# Side-chain changes in a minibinder for an archaeal CopG domain protein

The target was an archaeal ribbon-helix-helix CopG domain-containing protein, or possibly one domain of it: MMKMRVSAATKQAHRYVYPVDLKDVNESLDIIVEKVGCSKADAIRDAIRHYAEYVHGLEVATYRSISNEQAKKDVQDYIKGKERIAADDISDALRIDMGMVNEALLELWQEGWVEPE

The starting design was a 77-residue minibinder: MSAEEKEHRKLVSQLMFLARKLKELYEDTDPEAVAEFEEVLRIAPKMTIPELREMVREYFKEFPALVPNFPVRIVRN

Backbone model:
């Protein structure tokens, strides 16, 4: 997910120009330019766009599509027998997004099953 | 201690935890938010159970985005 630069973006304008040393990737860039037949600048922009789409697709495929009720049940079952755990470990193990894990943990806290540290 | 007093203590502890974490998040950037959370910390022990439940629920709505590495200890009832 791209982070928003609220203050800086508001004041600095309409262009995003970042100097980047391409020494370690110039061969890959040349392959793209030759195969696709585009400018180096276009190749860089397209590669970023393509990779962003790829990464976004990975993130969507990583998490289960379940209800909050099922997430809470799965979280509660997963933590049985443990003494301590972190929310991100639960998210990774169960493939449940962090927002749903945190919501489940807060409900379990309210019910007396867990305490924050 | 009665069951009602026990629930009140628990809810106060929960609200104070949420308010402290939200205060920490905004401490260097939003003094008006910090002042709100400091007031909540001051008045929480004097609030009624229905008020506490509502505020804990309202503060929870903001919390999932704020605590991604939230460590917990498992407590058996």
């Amino acid at each position: 997910m791209m982070k928003m630069r609220v203050s800086a973006a508001t004041k600095q304008a309409h262009r995003y120009v970042y100097p980047v040393d391409l020494k370690d990737v110039n061969e890959s860039l040349d392959i793209i330019v030759e195969k696709v037949g585009c400018s180096k600048a276009d190749a860089i922009r397209d590669a970023i766009r393509h990779y962003a789409e790829y990464v976004h697709g990975l993130e969507v495929a990583t998490y289960r599509s379940i209800s909050n009720e099922q997430a809470k049940k799965d979280v509660q079952d997963y933590i049985k027998g443990k003494e301590r755990i972190a929310a991100d470990d639960i998210s990774d193990a169960l493939r449940i997004d962090m927002g749903m894990v945190n919501e489940a943990l807060l409900e379990l806290w309210q019910e007396g099953w867990v305490e924050p540290e | 201690m009665s069951a009602e007093e026990k629930e009140h203590r628990k809810l106060v502890s929960q609200l104070m935890f949420l308010a402290r974490k939200l205060k920490e998040l905004y401490e260097d950037t939003d003094p008006e938010a910090v002042a709100e959370f400091e007031e909540v910390l001051r008045i929480a022990p004097k609030m009624t159970i229905p008020e506490l439940r509502e505020m804990v629920r309202e503060y929870f709505k903001e919390f999932p985005a704020l605590v991604p590495n939230f460590p917990v200890r498992i407590v058996r009832n």

The site on the target comprised a helical face, including Asn102, Leu106 and Trp109, and two short strands, Arg84 to Ala86 and Val114 to Pro116, with their flanking residues. Below, residues numbered 79 or higher belong to the target, and all others to the binder.

All structures and binding outcomes were computer predictions, not measurements. Each trial altered the best design so far, called the template, and was compared with it.

## Trial 1: Position 64

With leucine in place of Pro64, the binder was predicted to bind much more tightly, and it became the template. The starting design had no reliable placement on the target, whereas Leu64 rested against Asn102. Proline disrupts helical hydrogen bonding, so its removal probably steadied the binder's third helix.

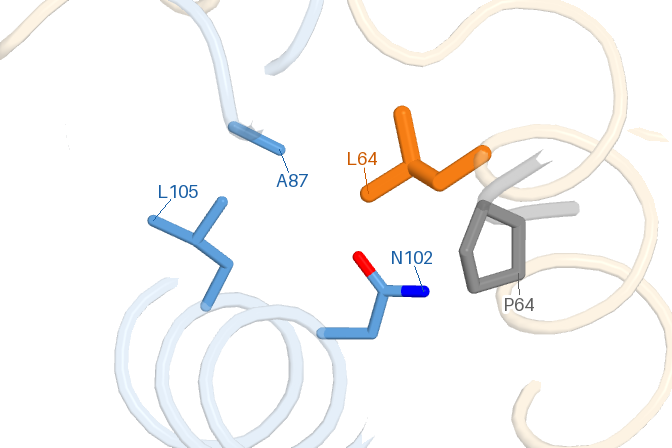
Leucine (orange) in place of Pro64 (gray) near target Ala87, Asn102 and Leu105 (blue), with the old binder laid onto the new pose. Only one of the repeated predictions is pictured each time, with dashes for its possible hydrogen bonds; the text goes by what most predictions agree on, which may be fewer bonds.

## Trial 2: Positions 57, 60, 64 and 76

Leucine in place of Arg57, arginine in place of Phe60, isoleucine in place of Leu64 and valine in place of Arg76 gave a variant predicted to bind much more weakly. The binder shifted, losing Arg57's salt bridge to Glu103, Phe60's contact with Leu105 and Arg76's hydrogen bond to the Glu111 backbone. Any of these losses could have contributed.

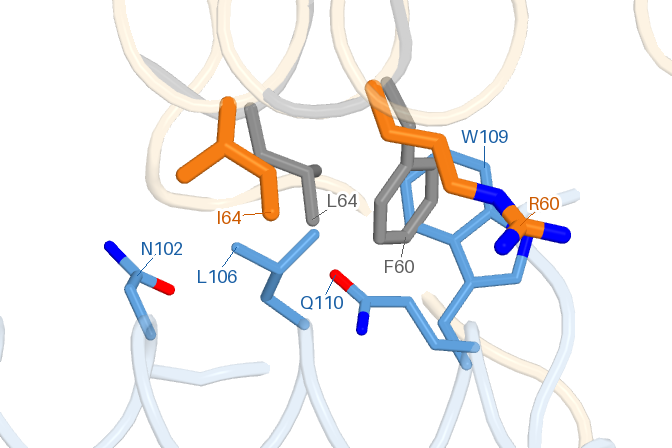
Arginine in place of Phe60 and isoleucine in place of Leu64, overlaid in the new pose near target Asn102, Leu106, Trp109 and Gln110.

## Trial 3: Positions 69 and 70

A variant with aspartate in place of Asn69 and tyrosine in place of Phe70 was predicted to bind more tightly and was carried forward. Residue 69 still only grazed Ala86 and Asp88. Tyr70 preserved the packing against Pro116 and Glu117 and added a hydrogen bond to the Glu117 backbone. Its hydroxyl was a plausible source of the gain, although neither change was tested alone.

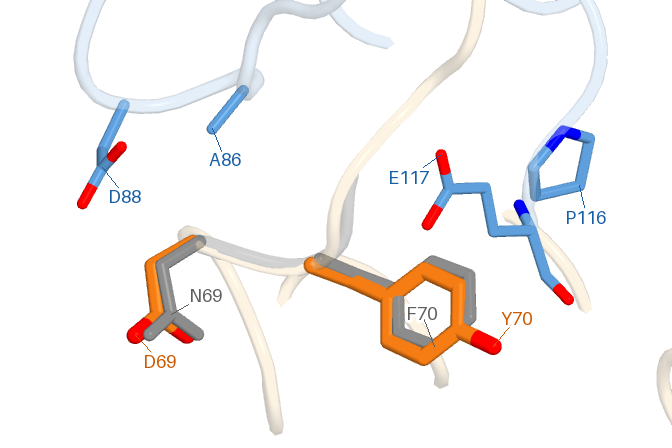
Tyrosine in place of Phe70 and aspartate in place of Asn69, overlaid in the new pose near target Ala86, Asp88, Pro116 and Glu117.

## Trial 4: Position 14

Given phenylalanine in place of Gln14, in the first helix, the binder was predicted to bind more weakly. The ring reached Pro116 as well as Trp109, and Lys10 and Leu11 gained contact with that tryptophan, but Leu18 and Phe60 lost it. The extra bulk may have displaced more useful packing.

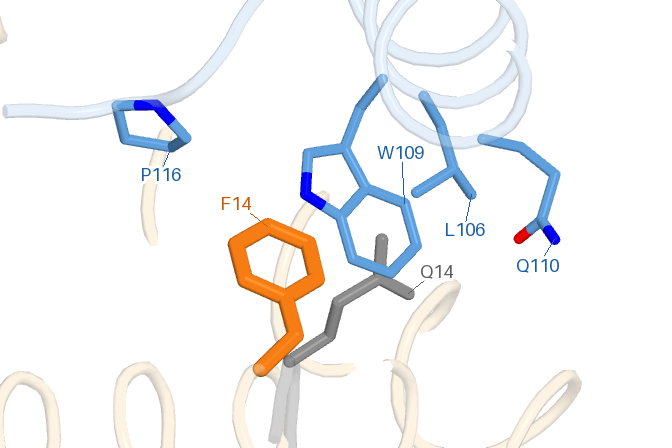
Phenylalanine in place of Gln14, near target Leu106, Trp109, Gln110 and Pro116.

## Trial 5: Positions 69, 71, 73 and 75

This trial put asparagine in place of Asp69, isoleucine in place of both Pro71 and Val75, and lysine in place of Arg73. The result was predicted to bind far more weakly. Both isoleucines touched more of the target, but Lys73, in the binder's strand, lacked arginine's salt bridge to Glu115, and Pro68 lost its backbone hydrogen bond with Ala87. The added packing apparently could not compensate.

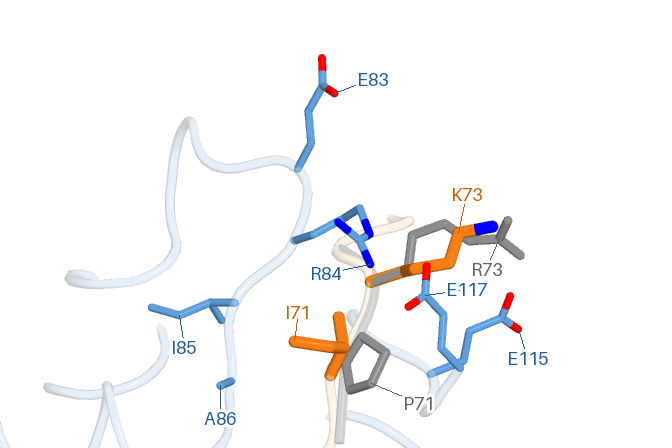
Isoleucine in place of Pro71 and lysine in place of Arg73, near target Glu83 to Ala86, Glu115 and Glu117.

## Trial 6: Position 17

Tryptophan in place of Phe17 left predicted binding about the same, and the template stood. From the first helix, Phe17 had touched Trp109, Pro116 and Glu117, while the larger ring met only Pro116. The contacts did not explain why this cost so little.

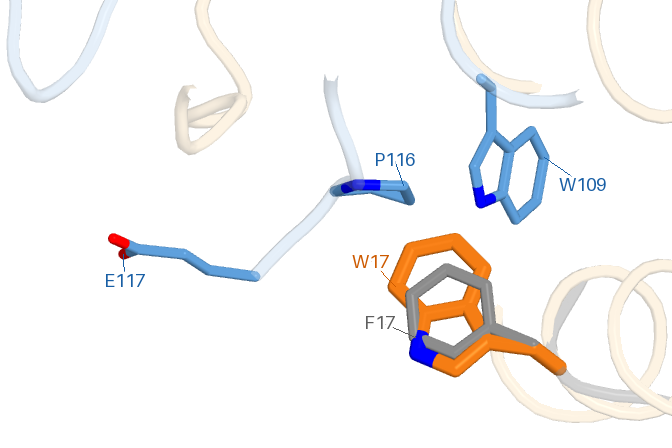
Tryptophan in place of Phe17, beside target Trp109, Pro116 and Glu117.

## Trial 7: Positions 10, 37, 40 and 71

With leucine in place of Lys10, methionine in place of both Phe37 and Val40, and phenylalanine in place of Pro71, the design was predicted to bind much more weakly. Phe71 gained contact with Ile85 and Ala86, but Leu10 lacked lysine's hydrogen bond to the Gln110 backbone, and Phe60 withdrew from Asn102 and Leu105. Residues 37 and 40, in the second helix, made no lasting target contact, so any effect there probably came through the binder's fold.

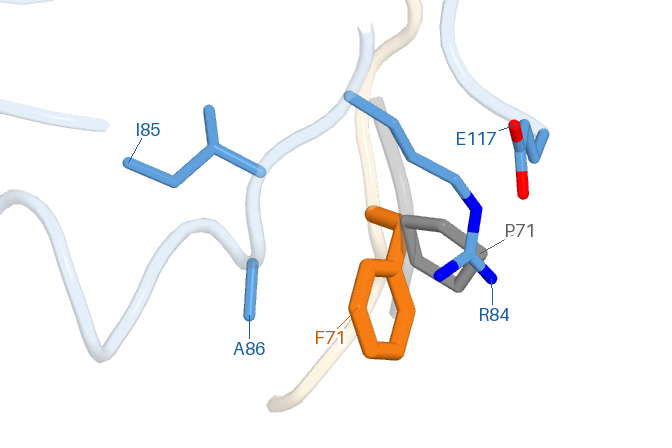
Phenylalanine in place of Pro71, near target Arg84, Ile85, Ala86 and Glu117.

## Trial 8: Positions 10, 61, 64 and 69

The changes were tyrosine in place of Lys10, methionine in place of Lys61, alanine in place of Leu64 and asparagine in place of Asp69. Predicted to bind more tightly, this variant became the template.

Tyr10 lay against Trp109 and Gln110, and its hydrogen bond went to the backbone of Trp109 instead of Gln110. Met61 settled against Asn102 and Glu103, where lysine had only brushed Asn102. Ala64 still reached Asn102, and residue 69 stayed peripheral. Elsewhere, Lys21 bonded to the Glu117 backbone, and Tyr70 replaced Pro68 as the backbone partner of Ala87. Broader packing along the target helix may have helped, but no change could be credited alone.

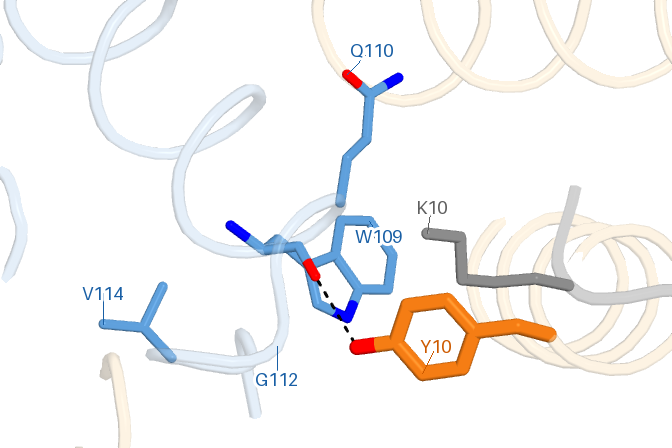
Tyrosine in place of Lys10, near target Trp109, Gln110, Gly112 and Val114.

## Trial 9: Positions 18 and 72

Isoleucine in place of Leu18 and serine in place of Val72 produced a binder predicted to bind more weakly. Ile18 scarcely reached Trp109, on which leucine had rested. Ser72 kept the backbone hydrogen bond with Ile85 but lost valine's contacts with Leu105 and Val114, a nonpolar patch that probably suited a small polar residue poorly.

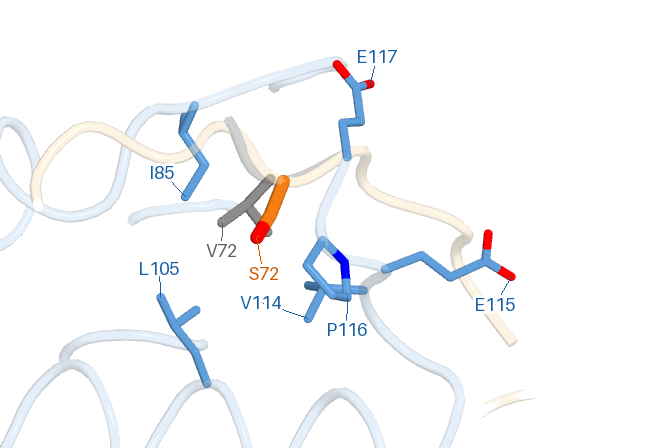
Serine in place of Val72, near target Ile85, Leu105 and Val114 to Glu117.

## Trial 10: Positions 10 and 17

With lysine in place of Tyr10 and tryptophan in place of Phe17, the variant was predicted to bind about as tightly as the template and was not adopted. Both positions lost contact with Trp109, while Lys10 bonded to the Gln110 backbone. Since Trp17 alone had been neutral, Tyr10 probably did not account for the gain in trial 8 by itself.

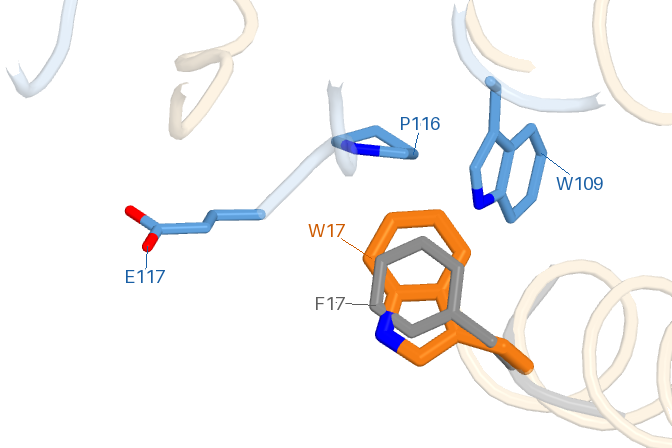
Tryptophan in place of Phe17, near target Trp109, Pro116 and Glu117.

## Trial 11: Positions 61, 63, 64 and 74

A design carrying isoleucine in place of Met61, tyrosine in place of Phe63, lysine in place of Ala64 and valine in place of Ile74 was predicted to bind far more weakly. Ile61 no longer reached Glu103, nor the shorter Val74 Arg84. Tyr63 gained a hydrogen bond to the Glu117 backbone, but Lys21 lost its own, and Tyr70 lost its backbone pairing with Ala87. Several small disturbances may have added up.

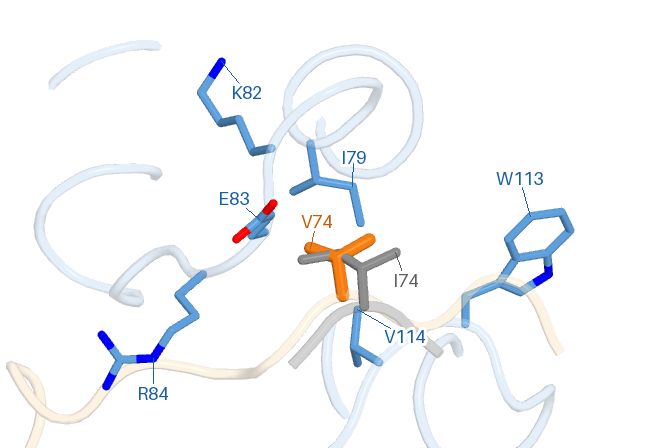
Valine in place of Ile74, overlaid in the new pose near target Ile79, Lys82 to Arg84, Trp113 and Val114.

## Trial 12: Position 60

With isoleucine in place of Phe60, the binder was predicted to bind much more weakly. Phe60 had extended from the third helix across Asn102, Leu106 and Trp109, and the variant could not be placed reliably. Isoleucine is also hydrophobic, so the size and flat shape of the ring probably mattered.

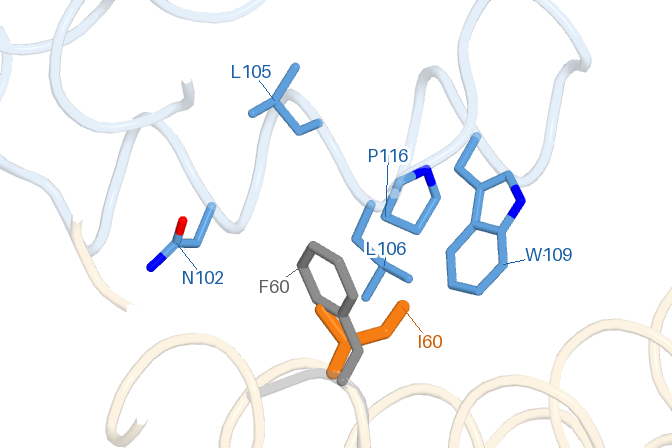
Isoleucine in place of Phe60, laid onto the template's pose near target Asn102, Leu105, Leu106, Trp109 and Pro116.

## Trial 13: Positions 10, 61, 68 and 70

Phenylalanine in place of Tyr10, alanine in place of Met61 and leucine in place of both Pro68 and Tyr70 yielded a design predicted to bind far more weakly. Phe10 kept its packing but lost the hydrogen bond to Trp109, and residues 61 and 68 lost steady contact altogether. Leu70 retained only the backbone bond with Ala87, giving up tyrosine's hydrogen bond to Asn102 and its packing against Ala87, Asn102, Leu105 and Pro116. That broad loss was a likely contributor.

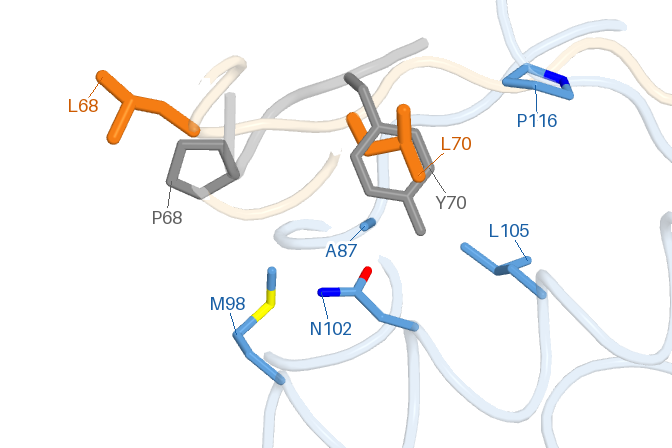
Leucine in place of both Tyr70 and Pro68, near target Ala87, Met98, Asn102, Leu105 and Pro116.

## Trial 14: Positions 17, 60, 69 and 73

This variant had methionine in place of Phe17, lysine in place of Phe60, leucine in place of Asn69 and valine in place of Arg73. It was predicted to bind much more weakly, and no dependable complex emerged. Valine could not reproduce Arg73's salt bridges to Glu115 and Glu117, though trial 12 suggested that losing Phe60 might have sufficed.

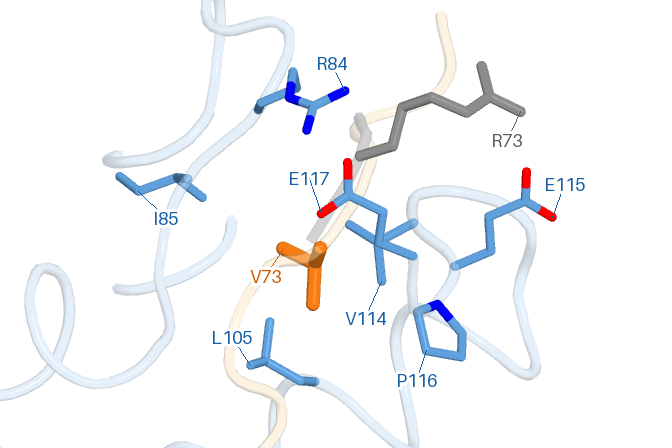
Valine in place of Arg73, with target Arg84, Ile85, Leu105 and Val114 to Glu117.

## Trial 15: Positions 17, 60, 75 and 76

With leucine in place of both Phe17 and Val75, and alanine in place of both Phe60 and Arg76, the binder was predicted to bind far more weakly. Its position on the target became uncertain. Val75 and Arg76 had paired with the Trp113 backbone, but a simpler explanation was that alanine could not cover the surface beneath Phe60.

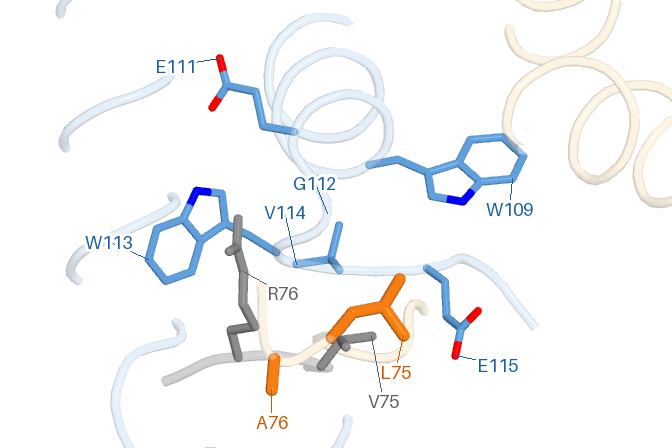
Leucine in place of Val75 and alanine in place of Arg76, laid onto the template's pose near target Trp109 and Glu111 to Glu115.

## Trial 16: Positions 61 and 71

Asparagine in place of Met61 and isoleucine in place of Pro71 made little difference to predicted binding, so neither was kept. Asn61 lost methionine's contacts with Asn102 and Glu103, while Ile71 added Arg84, Ile85 and Ala86. The effects may have cancelled, or both may have been small.

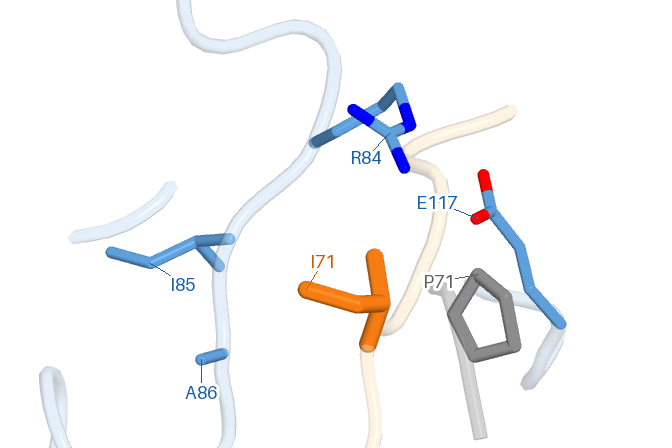
Isoleucine in place of Pro71, beside target Arg84, Ile85, Ala86 and Glu117.

## Trial 17: Positions 60, 69, 73 and 77

Glutamine in place of Phe60, tyrosine in place of Asn69, lysine in place of Arg73 and serine in place of Asn77 gave a binder predicted to bind much more weakly. Without a trustworthy bound structure, the fate of Arg73's salt bridges and Asn77's hydrogen bonds to the Gly81 and Lys82 backbone was unknown. Removal of the Phe60 ring was again a likely cause.

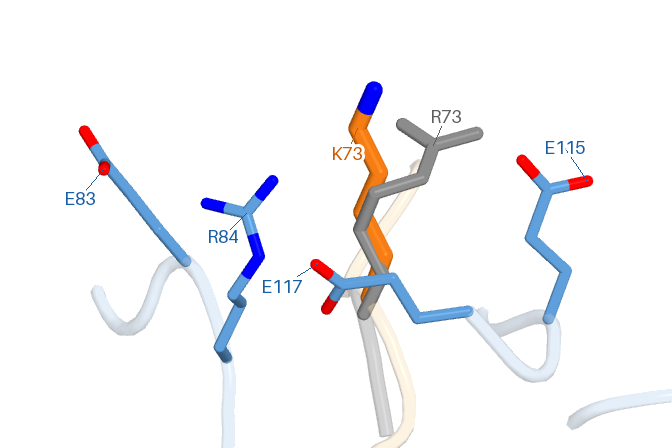
Lysine in place of Arg73, with target Glu83, Arg84, Glu115 and Glu117.

## Trial 18: Position 75

A binder with isoleucine in place of Val75 was predicted to bind about as tightly as before, and valine stayed. Either loop residue paired with the Trp113 backbone and touched Trp113, Val114 and Glu115, so the extra carbon appeared to add nothing.

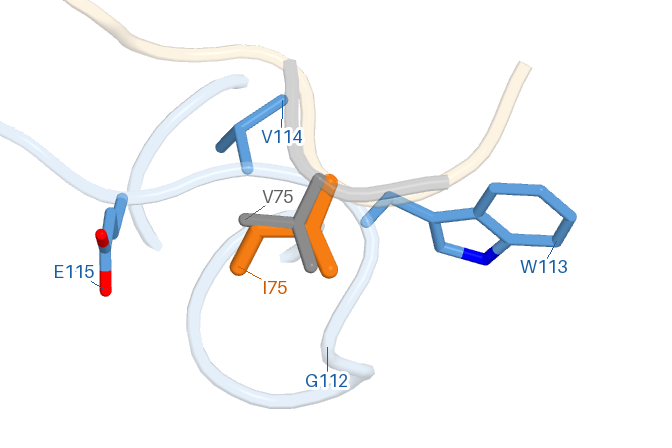
Isoleucine in place of Val75, overlaid in the new pose near target Gly112 to Glu115.

## Trial 19: Position 57

Lysine in place of Arg57 left predicted binding essentially unchanged, and the template was retained. This third-helix residue kept its contact with Leu106 but lost the salt bridge to Glu103, which suggested that the bridge contributed little.

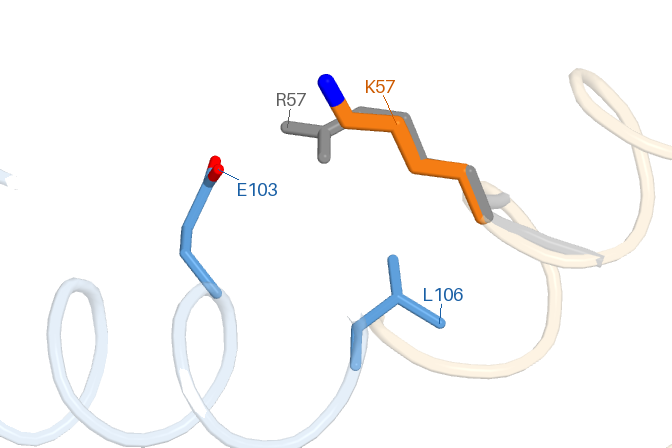
Lysine in place of Arg57, beside target Glu103 and Leu106.

## What the predictions favored

The best-ranked design came from trial 8: MSAEEKEHRYLVSQLMFLARKLKELYEDTDPEAVAEFEEVLRIAPKMTIPELREMVREYFMEFAALVPNYPVRIVRN

It differed from the start by Tyr10, Met61, Ala64 and Tyr70, and was predicted to bind much more tightly, through a confidently modelled interface.

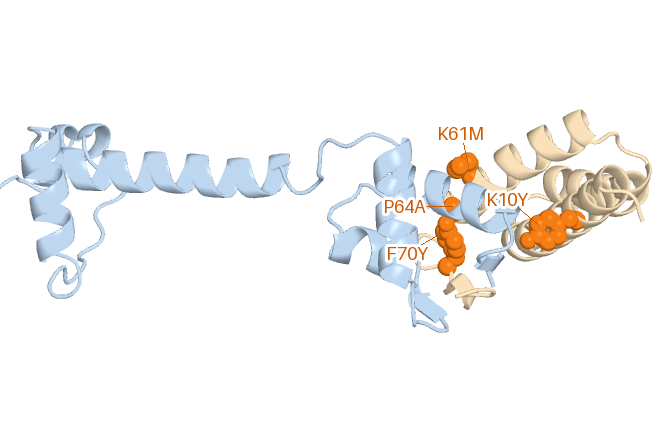
The whole final complex, with the target pale blue, the binder pale orange and side chains that differ from the start as orange spheres.

Against the target helix, the predictions favored phenylalanine at binder position 60, spanning Asn102, Leu106 and Trp109, and a helix-compatible residue such as leucine or alanine at 64. Around Trp109, glutamine outperformed phenylalanine at 14, and the better designs kept Leu18.

Along the target strands, binder residues 70 to 76 supplied backbone hydrogen bonds. The favored side chains there, inferred from combined changes, were tyrosine at 70 for packing and hydrogen bonding, nonpolar valine at 72 and isoleucine at 74, and arginine at 73 facing Glu115 and Glu117. There was latitude for tyrosine or lysine at 10, phenylalanine or tryptophan at 17, arginine or lysine at 57, and valine or isoleucine at 75.

The predictions argued most clearly against proline at 64, replacement of Phe60 and a bulky ring at 14, and more tentatively against a polar residue at 72 or the loss of Tyr70 or Arg73.